The target was a thioredoxin fold domain-containing protein from Bacteroidota.

Target sequence: MILGSLVLSSHCFSQLKEYSFPEIDSLQQVEPRKTVVFIHTSWCTYCSMMNKSVFGDEKIADILNEKYYYVPLDAEGEKNIDFAGKTFKFIPNGMNTGIHELATALGTIDGKLSYPTLVILNEKYEIVFQYGGLLDRESVKEILLN

Starting antibody Fv, numbered sequentially along each chain: VH: QVQLQESGAEVMKPGASVKISCKATGYTFTNNFMEWVKQRPGHGLEWIGEIDPEIGKAYYNEKFKGKATFTADTSSNTAYMQLSSLTSEDSAVYYCARGSDYLLYWGQGTTLTVSS VL: DIELTQSPATLSVTPGDSVSLSCRASQSIDMLLHWYQQKSHESPRLLIKYANTLESGIPSRFSGSGSGTDFTLSINSVETEDFGMYFCQQSSDSTYTFGGGTKLEIK

In silico complex, binder last:
Amino acid sequence: MILGSLVLSSHCFSQLKEYSFPEIDSLQQVEPRKTVVFIHTSWCTYCSMMNKSVFGDEKIADILNEKYYYVPLDAEGEKNIDFAGKTFKFIPNGMNTGIHELATALGTIDGKLSYPTLVILNEKYEIVFQYGGLLDRESVKEILLN
Amino acid sequence: QVQLQESGAEVMKPGASVKISCKATGYTFTNNFMEWVKQRPGHGLEWIGEIDPEIGKAYYNEKFKGKATFTADTSSNTAYMQLSSLTSEDSAVYYCARGSDYLLYWGQGTTLTVSS
Amino acid sequence: DIELTQSPATLSVTPGDSVSLSCRASQSIDMLLHWYQQKSHESPRLLIKYANTLESGIPSRFSGSGSGTDFTLSINSVETEDFGMYFCQQSSDSTYTFGGGTKLEIK
């Protein structure tokens, strides 16, 4: 059984570098970059499609790795997230449901949070781009270059 | 309106090399990937690979590594594909296309005939 | 590589008939499946993206369905301009592949 980063040699496991929000806080101190946040859920079909066709694409990964910090965010993730000097928590809203505070804070567009949502933050953590819905590779490349 | 204009038909001998061009108009050339596709008569379509004109980096279907080489000239908004060590198996129509998950805009095709 | 198998290889119909073309993937590709039409001496033309989304400018008699491994392109009331080749293409991994095609011809 192959474990660890050096033993996965024949596929794209390490193509797109994924960061956590606490890592971004530290990294902004030494290498400021914009942050791309991909807000998703485990059941979202469009999210799965984008993970395969966009974020699993070597060419998009090259752009993101060079120019951005890429952070996937599970909108139904239950772990606390420390970011920008604040702790964000999972907020239950039913018996077995809930939404993470950070997903609401970053991904709400016109009072609604949908999946997937792509968010770009500048180096000061200000939202400079938001879009809810399926994006193809061409659209993502265009967004990342502007 | 997006247009992709390919270079004209080529007749080549085995062992030669050929360079096919694809001039892009109607969009910002560096914002999008350029795809290359092979179609042999009576056969399906084969994706050869693509180039990112922004950084000049090419990505190849493993089947075509060593056969095809992609370049892009951002000053002329033109992508190029060079095919080396030509054989009769390389006789086909070659398309450039503007890429995404799907191929929306296509060149008119360049017919390559390799005959001894 | 992900293999796409199209069937039938040839489908002979009369204008006005409704038809379905099949594309089967060797592994699940979710809805990352796209359909093209190619008429004689022309470049391919995108019809359907993401299994079921009609491209702008394509007649509504074309529709797509399916997810996972089994996909269908349907043409409701075939018109004379619809005869030609039809190809499917997947974008689920970094190496795109096409099906072998279905020829739609007049009976």

All structures and binding effects described here came from computation, and none was measured.

## Mutant 1: heavy S100Y

Heavy Ser100, in CDR-H3, hydrogen-bonded to target Asp136 and the backbone of Glu138, and its own backbone bonded to Arg137. With tyrosine there, predicted affinity fell, and the starting design remained the incumbent. The mutant had no reliable pose from which to read contacts, but a phenol ring was probably too large for so closely fitted a site.

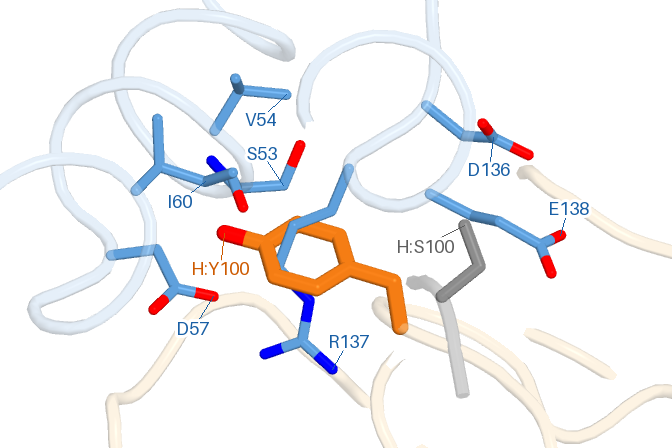
Heavy S100Y overlaid on the earlier pose near target Asp136, Arg137 and Glu138, with the old side chain gray, the new one orange and target residues blue. Only one of the repeated predictions is pictured each time, with dashes for its possible hydrogen bonds; a bond that most other predictions lack is treated as absent in the text.

## Mutant 2: light L32F and light Y50E

Light Leu32, in CDR-L1, rested against target Met49, Lys52 and Ser53, while light Tyr50, in CDR-L2, covered Met49 and Leu134. The double mutant came out behind in the prediction, and its placement was uncertain. Glutamate may have suited the hydrophobic patch poorly, or phenylalanine may have crowded it; the two effects could not be separated.

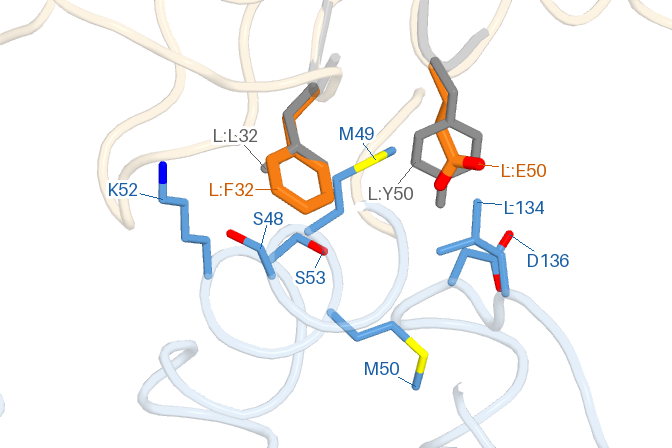
Light L32F and Y50E overlaid on the earlier pose, with target Met49, Lys52, Ser53 and Leu134.

## Mutant 3: heavy F33E

Heavy Phe33, in CDR-H1, lay against target Lys59, Ile60, Arg137 and Lys141. The glutamate mutant was predicted to bind more weakly, with no convincing docked structure. Three basic neighbors might seem to invite an acid, but lysine and arginine also have long hydrocarbon stems. Together with Ile60, these probably made a surface better suited to a ring.

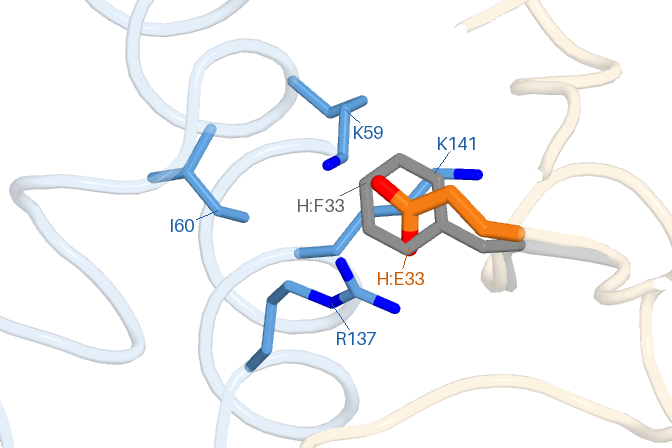
Heavy F33E overlaid on the earlier pose, among target Lys59, Ile60, Arg137 and Lys141.

## Mutant 4: heavy S100T

Threonine retained the hydroxyl that heavy Ser100 presented to the target's Asp136 to Glu138 stretch, and added a methyl group. The substitution was predicted to be harmful, and the complex could not be modelled with confidence. A hydroxyl alone was apparently not enough: even a small branch may have disturbed the hydrogen-bond geometry.

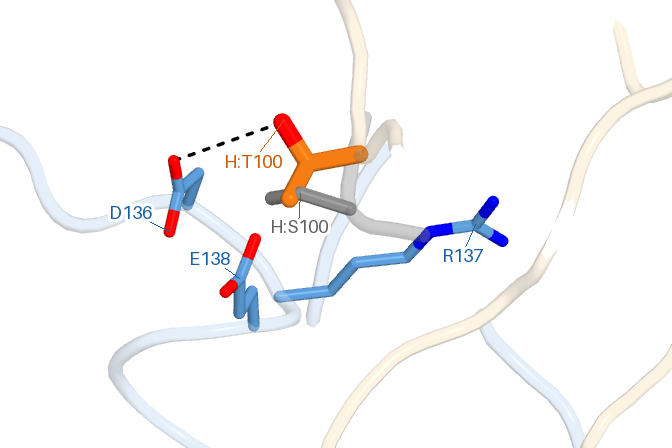
Heavy S100T beside target Asp136, Arg137 and Glu138.

## Mutant 5: heavy G99A and heavy S100E

Heavy Gly99 only grazed target Arg137 and Glu138, next to the hydrogen bonds made by heavy Ser100. Predicted affinity dropped when both were replaced, and no dependable pose emerged. Glutamate would have brought bulk and negative charge close to target Asp136 and Glu138, although alanine could also have restricted the shape of CDR-H3.

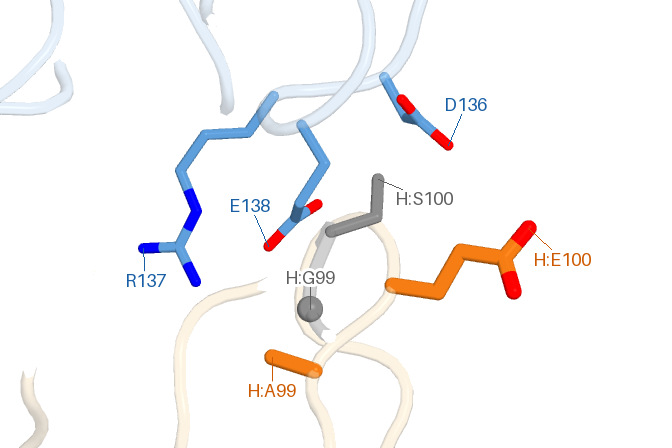
Heavy G99A and S100E with target Asp136, Arg137 and Glu138.

## Mutant 6: light S28A

Light Ser28, in CDR-L1, had only a glancing contact with target Lys52. The alanine mutant came out ahead in the prediction and became the incumbent. Ala28 was just as peripheral, but nearby light Asp30 gained packing against target Met49. The loop may have settled differently, though the contacts at position 28 itself did not explain the gain.

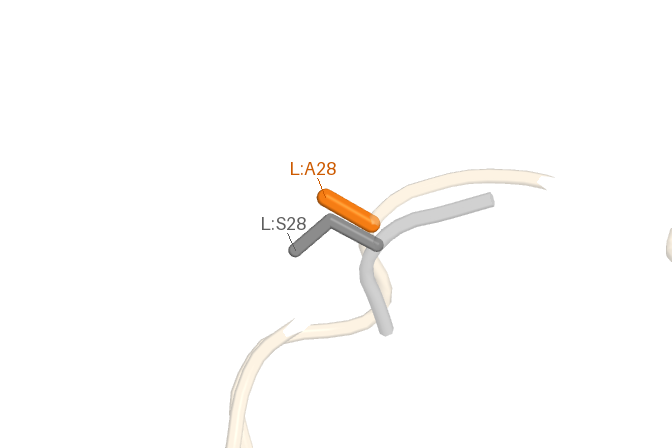
Light S28A, with no target residue near enough to be drawn.

## Mutant 7: heavy S100L and light Y96L

In the new incumbent, heavy Ser100 hydrogen-bonded to target Asp136 and the Glu138 backbone and packed against Glu138. Light Tyr96, in CDR-L3, hydrogen-bonded to target Arg137. Predicted affinity fell sharply with the two leucines, leaving no trustworthy pose. Leucine side chains cannot form hydrogen bonds, so either substitution may have deprived charged target groups of a partner.

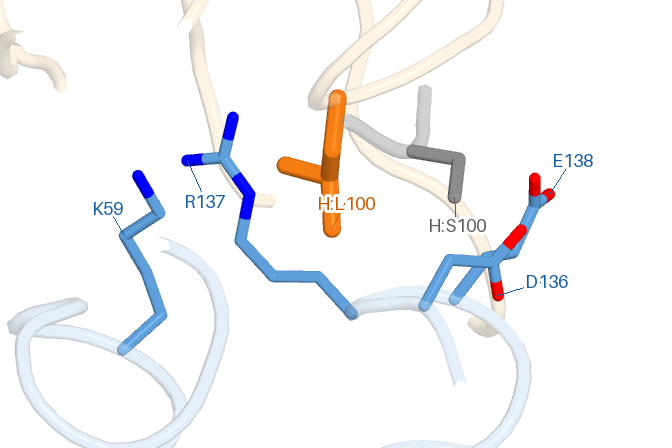
Heavy S100L with target Lys59, Asp136, Arg137 and Glu138.

## Mutant 8: heavy Y59R and light L32A

Heavy Tyr59, in CDR-H2, leaned on target Glu58 and Lys59 and hydrogen-bonded to Asp62. Light Leu32 contacted target Met49, Lys52 and Ser53. This pair came out far behind in the prediction, without a well-defined binding mode. Giving up a ring at one site and most of a leucine at the other probably cost packing, in unknown proportions.

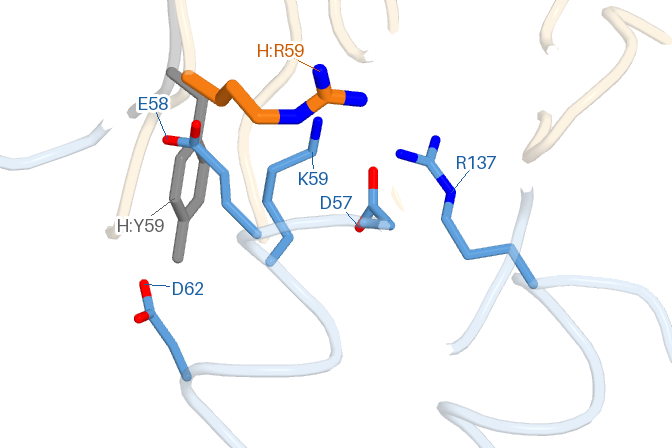
Heavy Y59R overlaid on the earlier pose, near target Glu58, Lys59 and Asp62.

## Mutant 9: heavy F33K

Lysine replaced the heavy Phe33 ring that sat among target Lys59, Ile60, Arg137 and Lys141. Weaker binding was predicted, and the pose shifted. Heavy Lys33 found no steady partner. Heavy Asp52 and Glu54 gained salt bridges to target Lys59, and Glu54 another to Lys141. However, heavy Asn32 lost its hydrogen bonds to target Glu138 and Lys141, and heavy Glu35 lost its bridge to Arg137. Since both charges had fared worse at position 33, the ring's packing was probably what mattered.

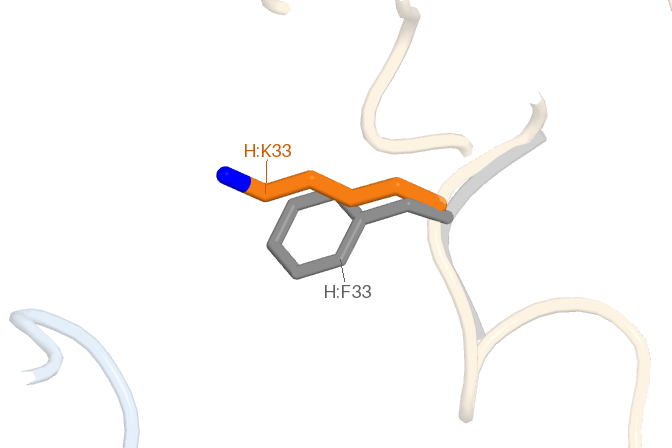
Heavy F33K with the old binder overlaid on the new pose, and no target residue near enough to be drawn.

## Mutant 10: heavy D101S

Heavy Asp101, in CDR-H3, hydrogen-bonded to target Ser53 and the Arg137 backbone and packed against Asp136. Serine was predicted to be very harmful, and the antibody could not be placed reliably. The carboxylate had linked two separate stretches of the target, which one shorter hydroxyl side chain probably could not do.

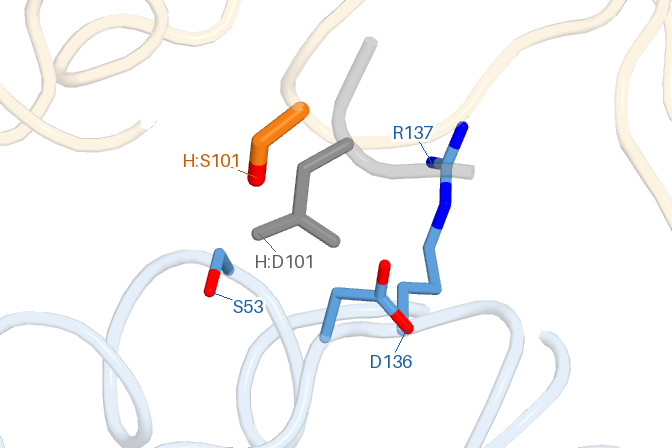
Heavy D101S with target Ser53, Asp136 and Arg137.

## Mutant 11: heavy N32Y

Heavy Asn32, in CDR-H1, packed against and hydrogen-bonded to target Glu138, while its backbone bonded to Lys141. The tyrosine mutant was predicted to bind much more weakly, and its pose was doubtful. A large ring may have kept the loop from approaching the target helix closely enough for those bonds.

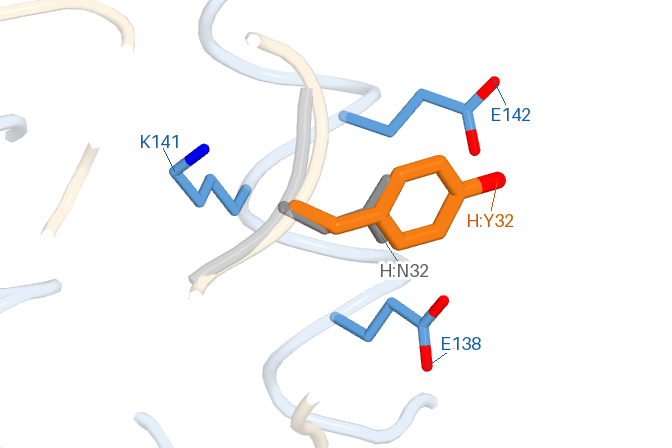
Heavy N32Y near target Glu138, Lys141 and Glu142.

## Mutant 12: heavy D52Q and heavy K57R

Both positions formed salt bridges from CDR-H2: heavy Asp52 with target Lys141, and heavy Lys57 with target Asp62. Predicted affinity fell steeply, and no credible pose was obtained. Glutamine removed a charge whereas arginine kept one, making D52Q the likelier cause, but neither substitution was tested alone.

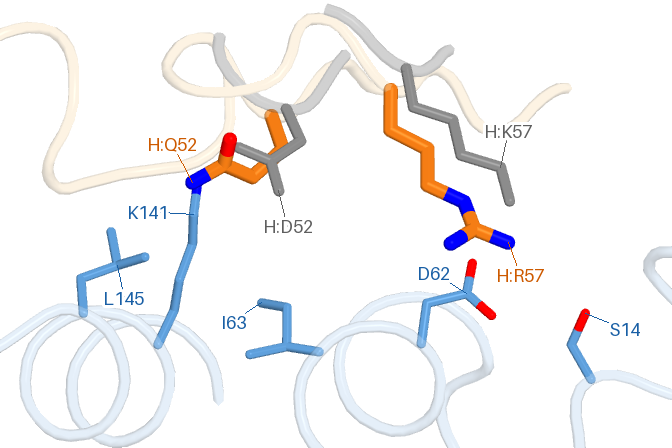
Heavy D52Q and K57R overlaid on the earlier pose, with target Ser14, Asp62 and Lys141.

## Mutant 13: heavy R98Q

Heavy Arg98, at the base of CDR-H3, formed a salt bridge with target Glu138. Glutamine put the design far behind in the prediction, with its position on the target unresolved. Being shorter and neutral, the amide probably could not replace that charge pairing.

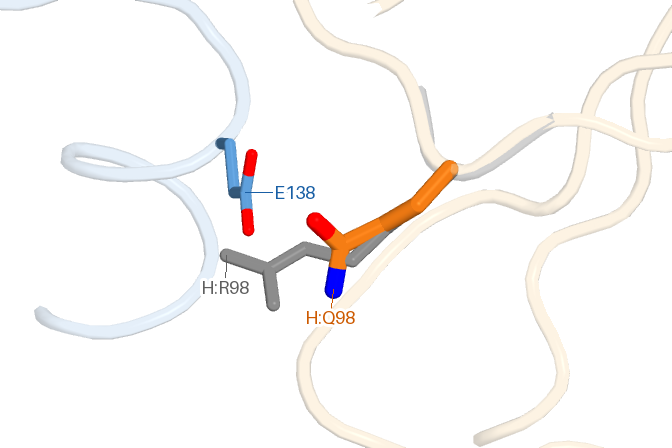
Heavy R98Q with target Glu138.

## Mutant 14: heavy Y59F and light Y50F

Each substitution removed a tyrosine hydroxyl. Heavy Tyr59 had touched target Glu58 and Lys59 and hydrogen-bonded to Asp62; light Tyr50 had rested on target Met49 and Leu134. The mutant was predicted to bind much more tightly and became the incumbent, retaining light S28A.

Heavy Phe59 packed only against target Glu58, while light Phe50 kept both contacts and added Asp136. Heavy Asp52 gained packing on target Lys59, whereas heavy Asn32 lost packing on Glu138 and light Asp30 lost it on Lys52. The rings may have seated better without hydroxyls, which are costly to remove from water. The contacts alone did not account for so large a gain, and neither substitution could be credited separately.

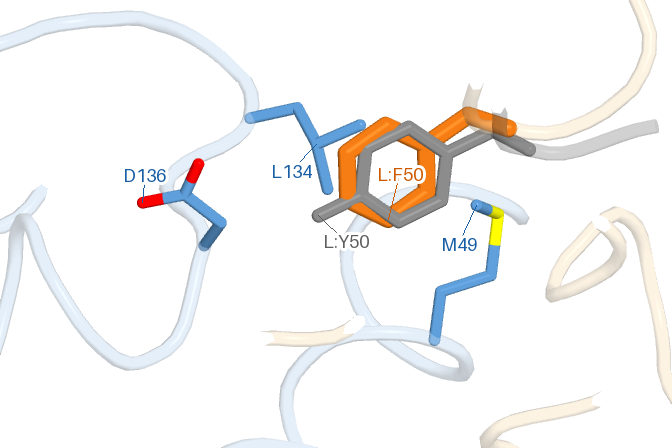
Light Y50F against target Met49, Leu134 and Asp136.

## Mutant 15: heavy E35K

Heavy Glu35, in CDR-H1, formed a salt bridge with target Arg137. Reversing its charge was predicted to be severely harmful, and the modelled complex was unreliable. Lysine probably turned an attraction into a repulsion, at an arginine that several antibody residues engaged.

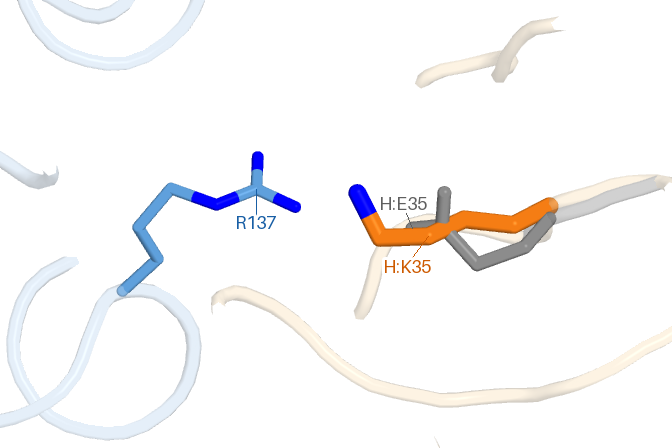
Heavy E35K overlaid on the earlier pose beside target Arg137.

## Mutant 16: heavy N32S

In the incumbent, heavy Asn32 still hydrogen-bonded to target Glu138 and, through its backbone, to Lys141. With serine, predicted affinity rose, and the substitution was kept. Ser32 preserved both bonds and restored packing against Glu138. Heavy Asp52 gained packing on target Lys141, as did heavy Ile55 and Lys57 on target Lys59. A smaller polar residue may have allowed a closer fit, consistent with the poor result for tyrosine.

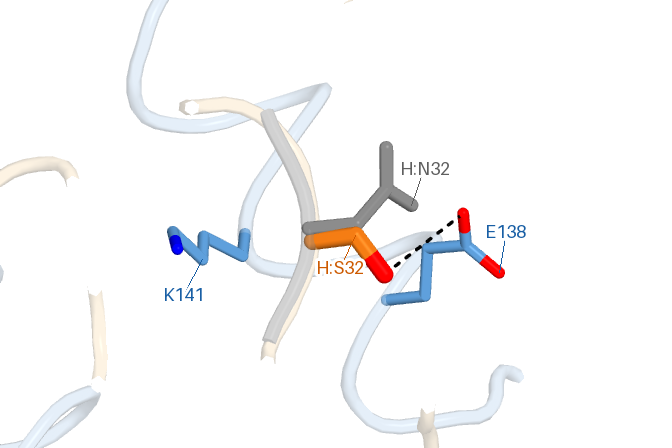
Heavy N32S with target Glu138 and Lys141.

## The resulting design and the target's preferences

Mutant 16 was the best design overall, carrying heavy N32S and Y59F and light S28A and Y50F. It came out far ahead of the starting design in the prediction, with a confidently modelled interface.

Final sequence: VH: QVQLQESGAEVMKPGASVKISCKATGYTFTNSFMEWVKQRPGHGLEWIGEIDPEIGKAFYNEKFKGKATFTADTSSNTAYMQLSSLTSEDSAVYYCARGSDYLLYWGQGTTLTVSS VL: DIELTQSPATLSVTPGDSVSLSCRASQAIDMLLHWYQQKSHESPRLLIKFANTLESGIPSRFSGSGSGTDFTLSINSVETEDFGMYFCQQSSDSTYTFGGGTKLEIK

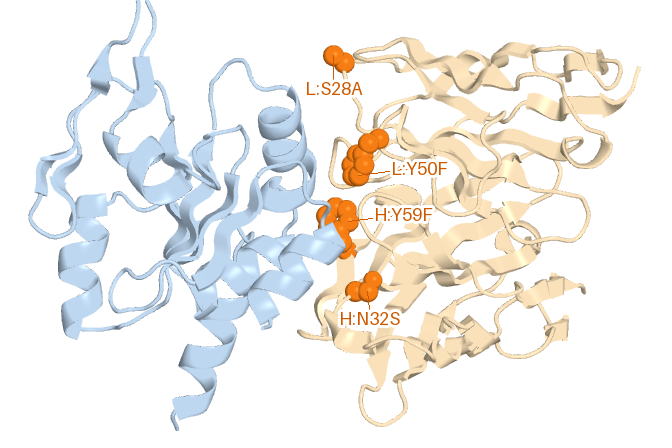
The final complex, with the target pale blue, the binder pale orange and the side chains that differ from the start as orange spheres.

The predictions favored precise polar partners for target Asp136, Arg137, Glu138 and Lys141. These included an acid at heavy 35 facing Arg137, arginine at heavy 98 facing Glu138, and aspartate at heavy 101 linking Ser53 to the Arg137 backbone. Heavy 32 and 100 did best with serine, small and able to hydrogen-bond. Heavy Asp52 and Lys57 and light Tyr96 also appeared worth keeping, though they were changed only in double mutants.

Around these bonds, the predictions favored nonpolar packing, above all the heavy Phe33 ring against target Lys59, Ile60, Arg137 and Lys141. Phenylalanines at heavy 59 and light 50 were favored as a pair, the latter joining light Leu32 over target Met49. Alanine was preferred to serine at the peripheral light 28.

The changes to avoid, according to the predictions, were added bulk at heavy 32 or 100, either charge at heavy 33, and loss or reversal of the charges at heavy 35, 98 and 101.